Mutating a minibinder against a Vagococcus fluvialis DUF2877 domain-containing protein

Target sequence: MKSTFKTLIFKEISVETLNKVKEIHLDLEKRLDTVGFYRQTFFTDIEKITYEFLITGSKLLTKSILDGDKETIRLGITKLIGLGHGLTPSGDDFLTGFCLILNSSETIDKEIIAIFNEALEDEMKQTNLISQNQLKLAIKRQALKPIIQLINQLNEEPNSPQIEETLLEIMSIGSSSGSDILFGIPEGIKVISKN

Starting binder: NEEEKREEEEKIRKIAREIIKETRKSNGASASDYGVDYDDDFIIEALSLMTTKYLKRIFPGSGKLPFFSKDDIRDIVREILEE

Predicted structure:
Amino acid sequence: MKSTFKTLIFKEISVETLNKVKEIHLDLEKRLDTVGFYRQTFFTDIEKITYEFLITGSKLLTKSILDGDKETIRLGITKLIGLGHGLTPSGDDFLTGFCLILNSSETIDKEIIAIFNEALEDEMKQTNLISQNQLKLAIKRQALKPIIQLINQLNEEPNSPQIEETLLEIMSIGSSSGSDILFGIPEGIKVISKN
Amino acid sequence: NEEEKREEEEKIRKIAREIIKETRKSNGASASDYGVDYDDDFIIEALSLMTTKYLKRIFPGSGKLPFFSKDDIRDIVREILEE
Repeated sequence: MKSTFKTLIFKEISVETLNKVKEIHLDLEKRLDTVGFYRQTFFTDIEKITYEFLITGSKLLTKSILDGDKETIRLGITKLIGLGHGLTPSGDDFLTGFCLILNSSETIDKEIIAIFNEALEDEMKQTNLISQNQLKLAIKRQALKPIIQLINQLNEEPNSPQIEETLLEIMSIGSSSGSDILFGIPEGIKVISKN
Repeated sequence: NEEEKREEEEKIRKIAREIIKETRKSNGASASDYGVDYDDDFIIEALSLMTTKYLKRIFPGSGKLPFFSKDDIRDIVREILEE
């Protein structure tokens, strides 16, 4: 097993953490122009349609949690599950990063987390077993070591120069898997910071 | 008709090639991290499932593929992987 069991706990999100998350998002948009959720360039209609569905699903999910719209949470997950390329599609990878952050929060309503986890457990049956195992681990606050390391750095040392090395390590996971997880993490932090 | 069937096949092959391209680049390293043993039949089944779900989600309509069954999609995926 390449991950270590660590309890991820976010209390109040600091201004430094939020500023760092915003900085990372802008940086990755420049570096990952043709990859996953961060992409700005499309070579095929399928790539563009996929991106539009991914962004729509992620926005629907984040808005539903911010609004406390319990019924729409499942719809957001349904729009993301299994969407994208490969055996860990972009939608599943976004949900992995997002799920890790939600389940690590002490500030968000526990009923919202429970509804999210139940819906994710139901909807993950619509993707392949590789993604299902990744998502099951995320519900338990478990992930590959560099992903856990980044979350700890953002939580405790958002100004650490080691964050860049950790980002590079995560971006090396698959062709787009690491970068899509890196999209889900900032989105999760944004959501828990506003509760 | 034959034109509609050809168009459906083109969509299936285009989606399958996109999904398979990403799978080859992933090289399977993250798969072993999640404790799943990957033989060729597992990969073909997973990719066939993803191709079918992707088609139904991306293209509007009833979600049916009138000319190509799940077994046909599996055969197409196998064909592309063996290229």

All structures and changes in binding described here are computed predictions, not measurements.

Round 1. What does Lys14Arg + Arg57Leu do to the starting binder?

Prediction: A gain, and this design becomes the running best. In the binder's second helix, Arg57 hydrogen-bonds to the backbone of target Ile81, whereas Leu57 rests against target Phe53, a natural partner for a nonpolar side chain. In the first helix, Arg14 gives up the contact Lys14 makes with target Ile46. Binder Asn27 also reaches target Gly174 and Ser175. The new hydrophobic contact may help, but neither mutation is tested alone.

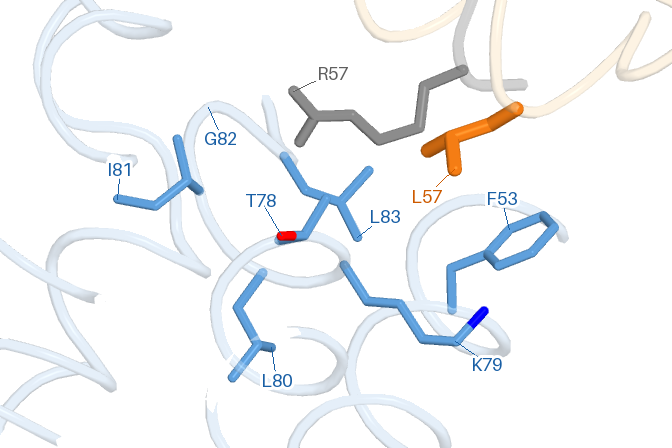
Arg57Leu near target Phe53 and Ile81, with the old side chain gray, the new one orange and target residues blue. Each close-up shows one of several predicted models, with close polar atoms joined by dashes; the description keeps to bonds found in a majority of the models.

Round 2. How does the binder respond to Lys64Gly, in a loop?

Prediction: Essentially no change, so the running best stands. Neither lysine nor glycine keeps a contact with the target here, which probably explains the tolerance.

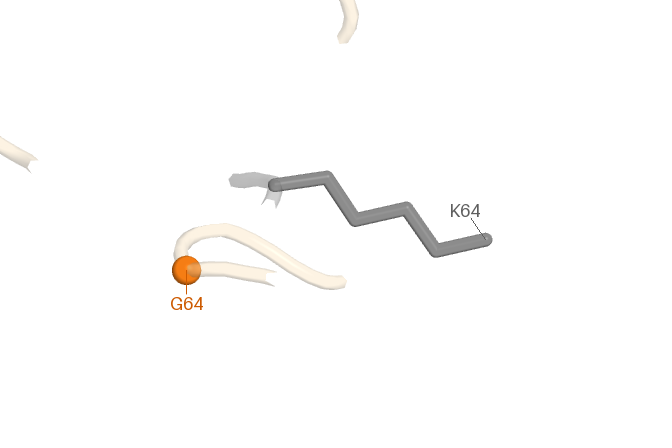
Lys64Gly, with no target residue close enough to draw.

Round 3. What comes of Ala46Leu, in the second helix?

Prediction: A loss. Leucine keeps alanine's contact with target Asn128 and adds target Leu87, but binder Phe42 parts from Leu87 and Leu129, and binder Asn27 loses its hydrogen bond to Ser175. The larger side chain may crowd its neighbors out of place.

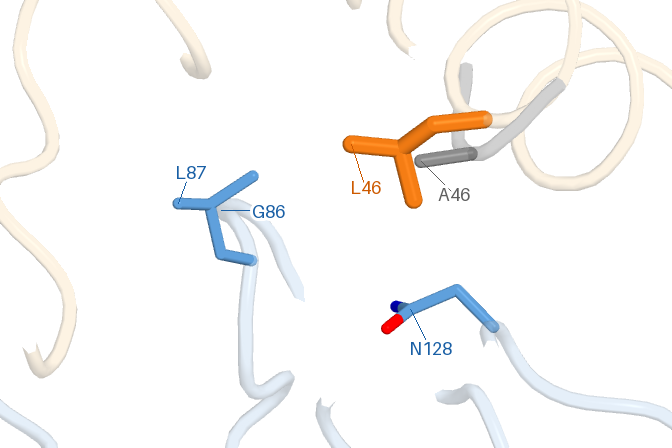
Ala46Leu beside target Leu87 and Asn128.

Round 4. What happens with Tyr54Phe, which removes a hydroxyl from the second helix?

Prediction: A large gain, giving a new running best. Tyrosine hydrogen-bonds to target Thr50 and the backbone of Gly84. Phenylalanine forgoes those bonds and settles against target Ile46, Ile49 and Thr50. In the binder's first helix, Ile15 now meets target Ile46, and Glu18 hydrogen-bonds to Thr44. A wholly nonpolar ring seems to suit this isoleucine-rich patch, perhaps because burying a hydroxyl costs more than its bonds repay.

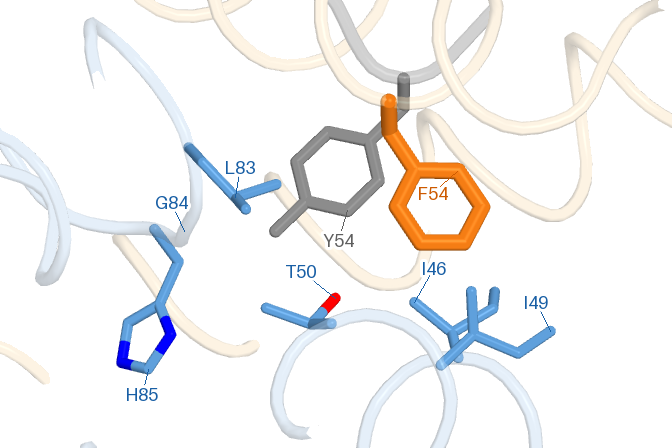
Tyr54Phe among target Ile46, Ile49, Thr50 and Gly84.

Round 5. How does Ala31Gln + Tyr38Trp fare, in the loop between the first two helices?

Prediction: The pair brings a loss. Ala31 and Tyr38 both touch target Ile130, and Tyr38 also touches Leu87, but neither replacement holds on to the target. Binder Tyr34 loses its backbone hydrogen bond to target Asn133 as well. One or both larger residues may keep the loop from lying against this hydrophobic surface.

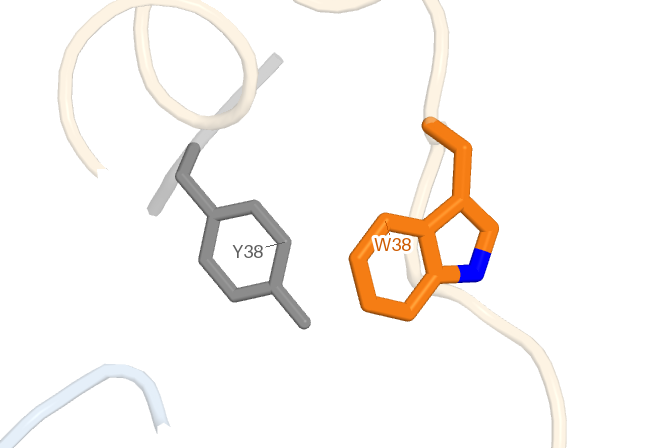
Tyr38Trp, with the old binder laid onto the new pose and no target residue close enough to draw.

Round 6. What is the effect of Glu22Tyr + Lys53His, in the first and second helices?

Prediction: A large loss. Tyr22 removes a like-charge pairing with target Glu47 and stays against His85, which looks harmless. Lys53, however, hydrogen-bonds to the backbone of target Thr78 and Ile81, while the shorter histidine keeps only the Ile81 bond and loses contact with Leu83. Lysine's reach and charge may suit those backbone oxygens, though the blame cannot be assigned to one mutation.

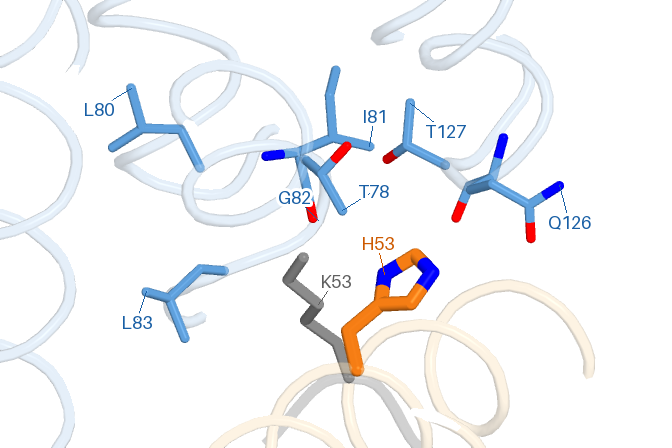
Lys53His near target Thr78, Ile81, Gly82 and Leu83.

Round 7. Where does Ser26Asp + Leu49Phe lead?

Prediction: To a large loss. Ser26, in the loop, hydrogen-bonds to target Ser175, whereas aspartate only grazes that region. In the second helix, Phe49 keeps leucine's contacts with target Thr127 and Asn128 and adds Gln126. A poorly partnered charge or an oversized ring could be responsible.

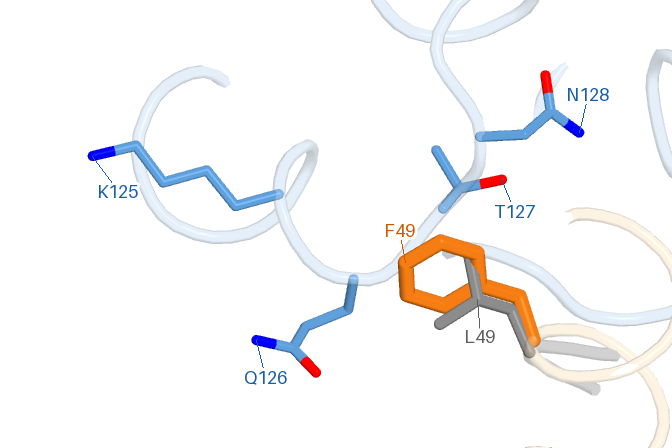
Leu49Phe beside target Gln126, Thr127 and Asn128.

Round 8. What follows from Gly28Asn + Phe42Met?

Prediction: No real change, and the pair is not kept. Asn28, in the loop, gains a hydrogen bond to the backbone of target Leu87. In the second helix, Phe42 spans target Asn128, Leu129 and Ile130, while methionine retains only Ile130. The two effects may offset each other.

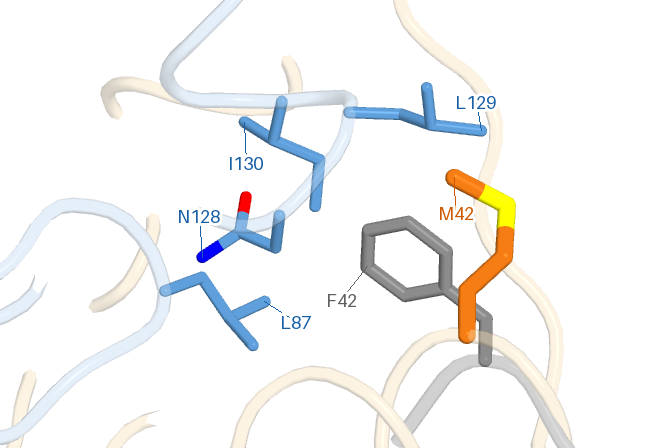
Phe42Met near target Leu87, Asn128, Leu129 and Ile130.

Round 9. How does Ile43Leu + Phe54Tyr + Lys70Glu compare with the running best?

Prediction: It comes out as a loss. Leu43, in the second helix, loosens isoleucine's contact with target Leu87, and Glu70, in the third, drops a marginal one with Gln126. Tyr54 hydrogen-bonds to the backbone of target Ile46, but binder Ile15 and Glu18 lose the contacts they gained in round 4. This fits a preference for phenylalanine, although the other mutations may contribute.

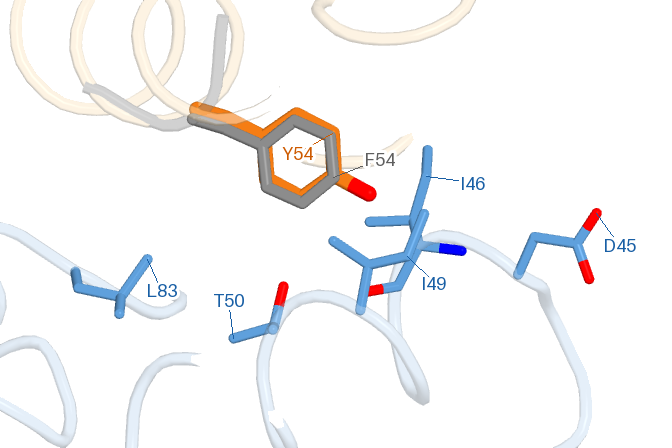
Phe54Tyr beside target Ile46, Ile49 and Thr50.

Round 10. What does rearranging charges with Lys21Glu + Ser30Asp + Asp33Ala do?

Prediction: A loss results. Position 21, in the first helix, stays clear of the target. In the loop, Asp30 gains hydrogen bonds to the backbone of target Leu87 and Ser175, and position 33 trades target Leu144 for Ile173. Meanwhile binder Ala31 leaves target Ile130, and Tyr34 loses its backbone bond to Asn133. The loop appears to shift, perhaps giving up more than it gains.

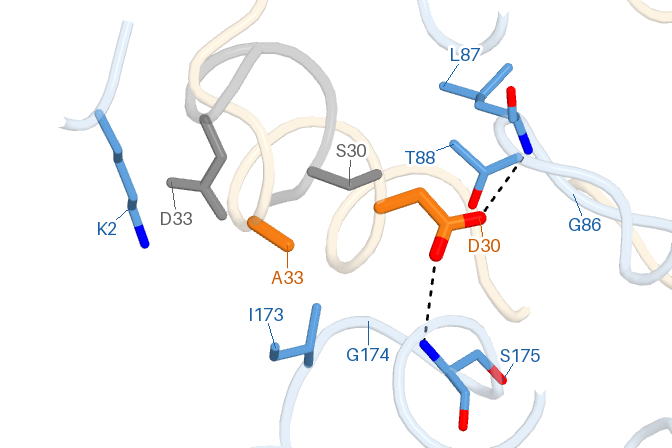
Asp33Ala and Ser30Asp near target Leu87, Ile173 and Ser175, with the old binder laid onto the new pose.

Round 11. What about Arg14Lys + Ile15Met + Phe42His, across the first two helices?

Prediction: The loss is large. Lys14 makes no lasting contact, Met15 only brushes target Ile46, and binder Glu18 leaves Thr44. The more polar His42 keeps just a faint touch on target Leu129, where phenylalanine covers Asn128 through Ile130. Weakening both hydrophobic patches together is a plausible cause.

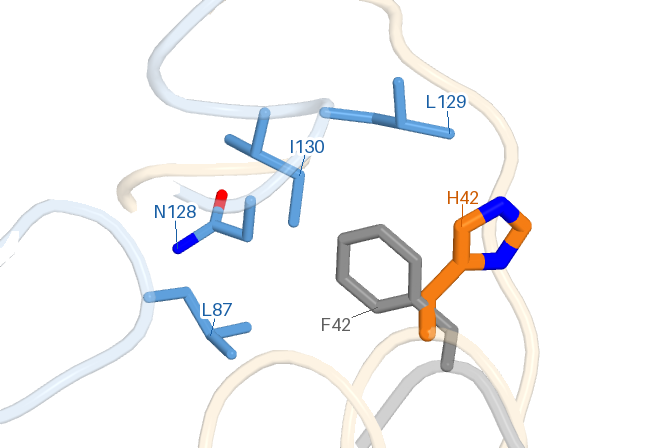
Phe42His near target Asn128, Leu129 and Ile130.

Round 12. What does Lys11Phe, in the first helix, bring?

Prediction: Neither gain nor loss to speak of, so Lys11 stays. Like the lysine, the ring finds no steady partner on the target.

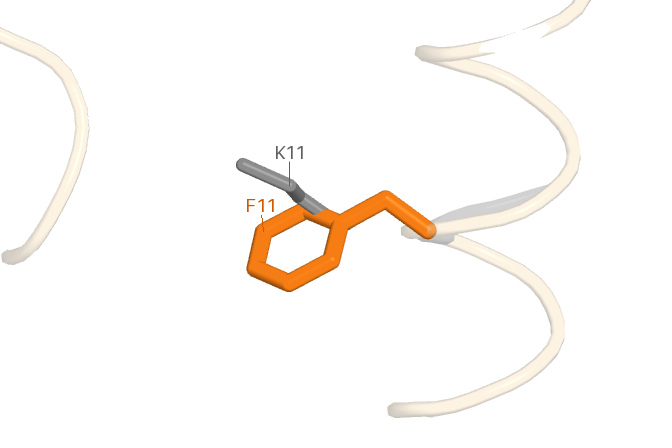
Lys11Phe, with no target residue near enough to show.

Round 13. How does Glu22Lys + Ala29Pro + Ser30Asp turn out?

Prediction: A gain, and all three mutations enter the running best. In the first helix, Lys22 replaces repulsion from target Glu47 with a salt bridge and still touches His85. In the loop, Pro29 meets target Thr88, which alanine does not, and binder Asn27 hydrogen-bonds to Ser175. Position 30 has no steady contact before or after. Charge pairing and a stiffer loop may both help.

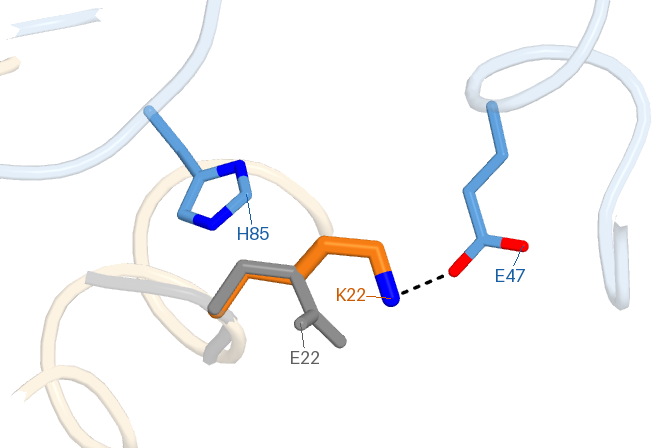
Glu22Lys beside target Glu47 and His85.

Round 14. What happens under Arg14Glu + Phe42Ala + Phe54Met?

Prediction: A loss. Arg14 by now forms a salt bridge with target Asp45, which glutamate cannot make. Ala42 gives up the ring's contacts with target Asn128 through Ile130, and Met54 keeps Ile49 and Thr50 but loses Ile46. Each mutation removes an interaction, so their shares are uncertain.

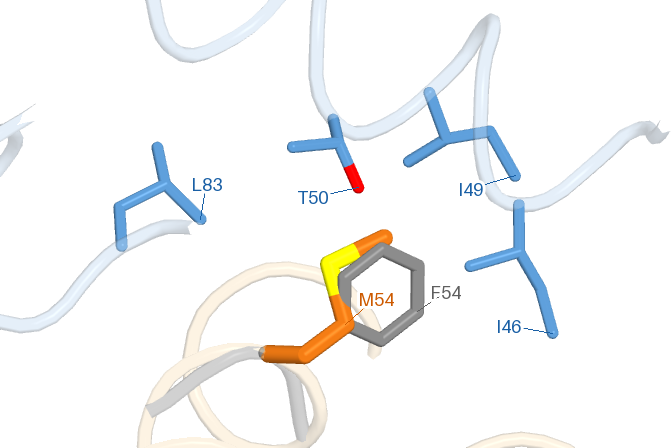
Phe54Met near target Ile46, Ile49 and Thr50.

Round 15. What is the result of Met50Trp, in the second helix?

Prediction: This is a loss. Methionine lies along target Gly84, His85, Gly86 and Pro89. Tryptophan leaves the last two for Thr50 and Leu83. Binder Lys22 and Ser26 gain hydrogen bonds to target His85, but Arg14 loses its salt bridge and Thr23 its bond to the Gly86 backbone. A slim, flexible chain probably fits this target loop better than a rigid double ring.

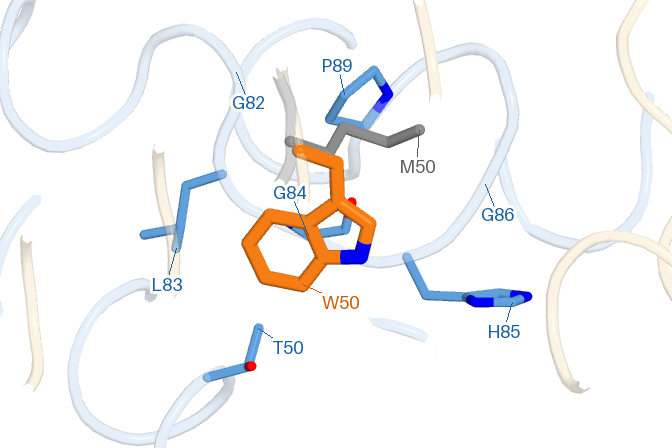
Met50Trp against the target loop from Gly82 to Pro89.

Round 16. How does the binder take Glu18Arg + Leu49Pro?

Prediction: With a large loss. Glu18, in the first helix, hydrogen-bonds to target Thr44, and Leu49, in the second, touches Thr127 and Asn128. The mutant cannot be placed reliably on the target, so its contacts offer no explanation. Proline commonly disrupts helices and is a suspect, but it is not tested alone.

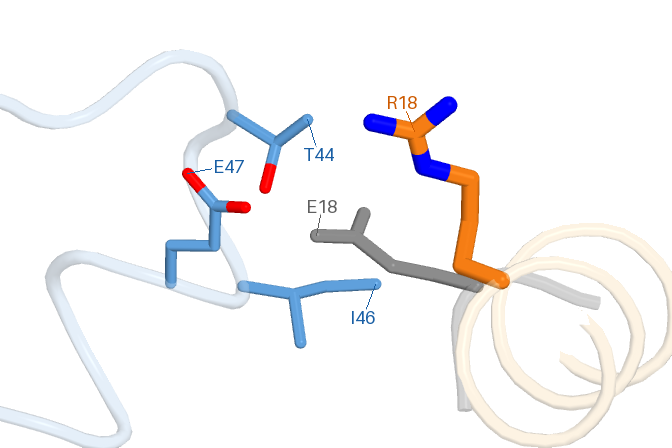
Glu18Arg near target Thr44, Ile46 and Glu47.

Round 17. What does Pro29Glu do in the loop?

Prediction: It gives a loss. Proline sits against target Thr88, while glutamate only skims Gly174 and Ser175, and binder Asn27 loses its contacts with both of those residues. Proline may hold the loop in a shape that presents Asn27 to the target.

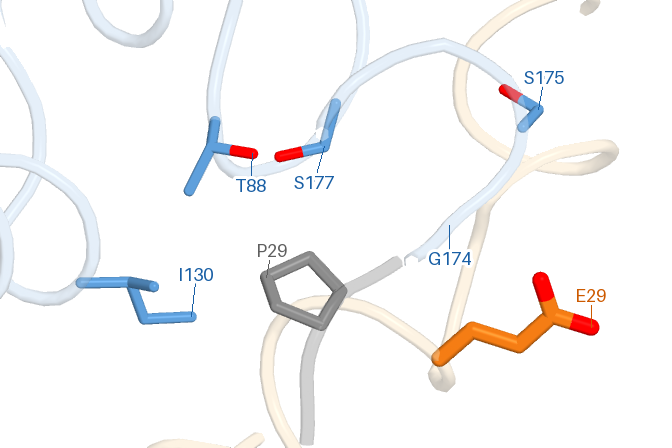
Pro29Glu near target Thr88, Gly174 and Ser175.

The best design overall comes from round 13. It carries Lys14Arg + Glu22Lys + Ala29Pro + Ser30Asp + Tyr54Phe + Arg57Leu and shows a large predicted gain over the start, with a confidently modelled interface.

Final binder: NEEEKREEEEKIRRIAREIIKKTRKSNGPDASDYGVDYDDDFIIEALSLMTTKFLKLIFPGSGKLPFFSKDDIRDIVREILEE

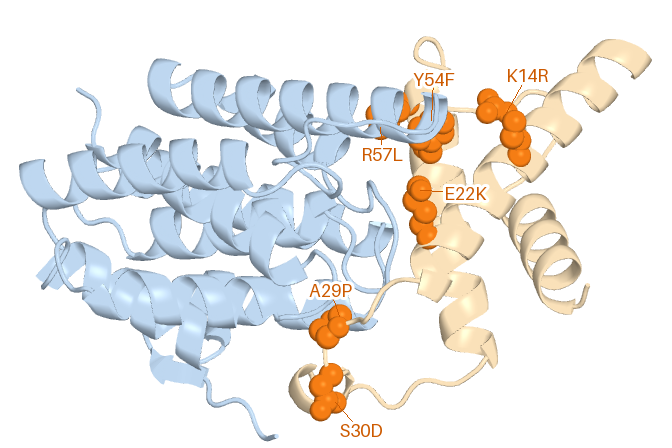
The final complex, with the target pale blue, the binder pale orange and side chains that differ from the start as orange spheres.

What does this target want from a binder? The predictions favor nonpolar side chains against target Ile46, Ile49 and Phe53: most clearly binder Phe54, along with Ile15 and Leu57. They also favor keeping the target's Leu87 and Asn128 through Ile130 covered by binder Ala31, Tyr38, Phe42 and Ile43. Single mutations support a small residue at binder position 46, flexible methionine at 50 and proline over glutamate at 29.

On the polar side, where the evidence comes from combined mutations, the predictions favor positive binder residues at 14 and 22 facing target Asp45 and Glu47, a long Lys53 reaching the target backbone, and Tyr34 bonded to target Asn133 and Gln134. They argue against a hydroxyl at binder position 54, extra bulk at 46 or 50 and, less certainly, proline within the second helix. New hydrogen bonds do not ensure a predicted gain, especially when neighboring contacts are lost.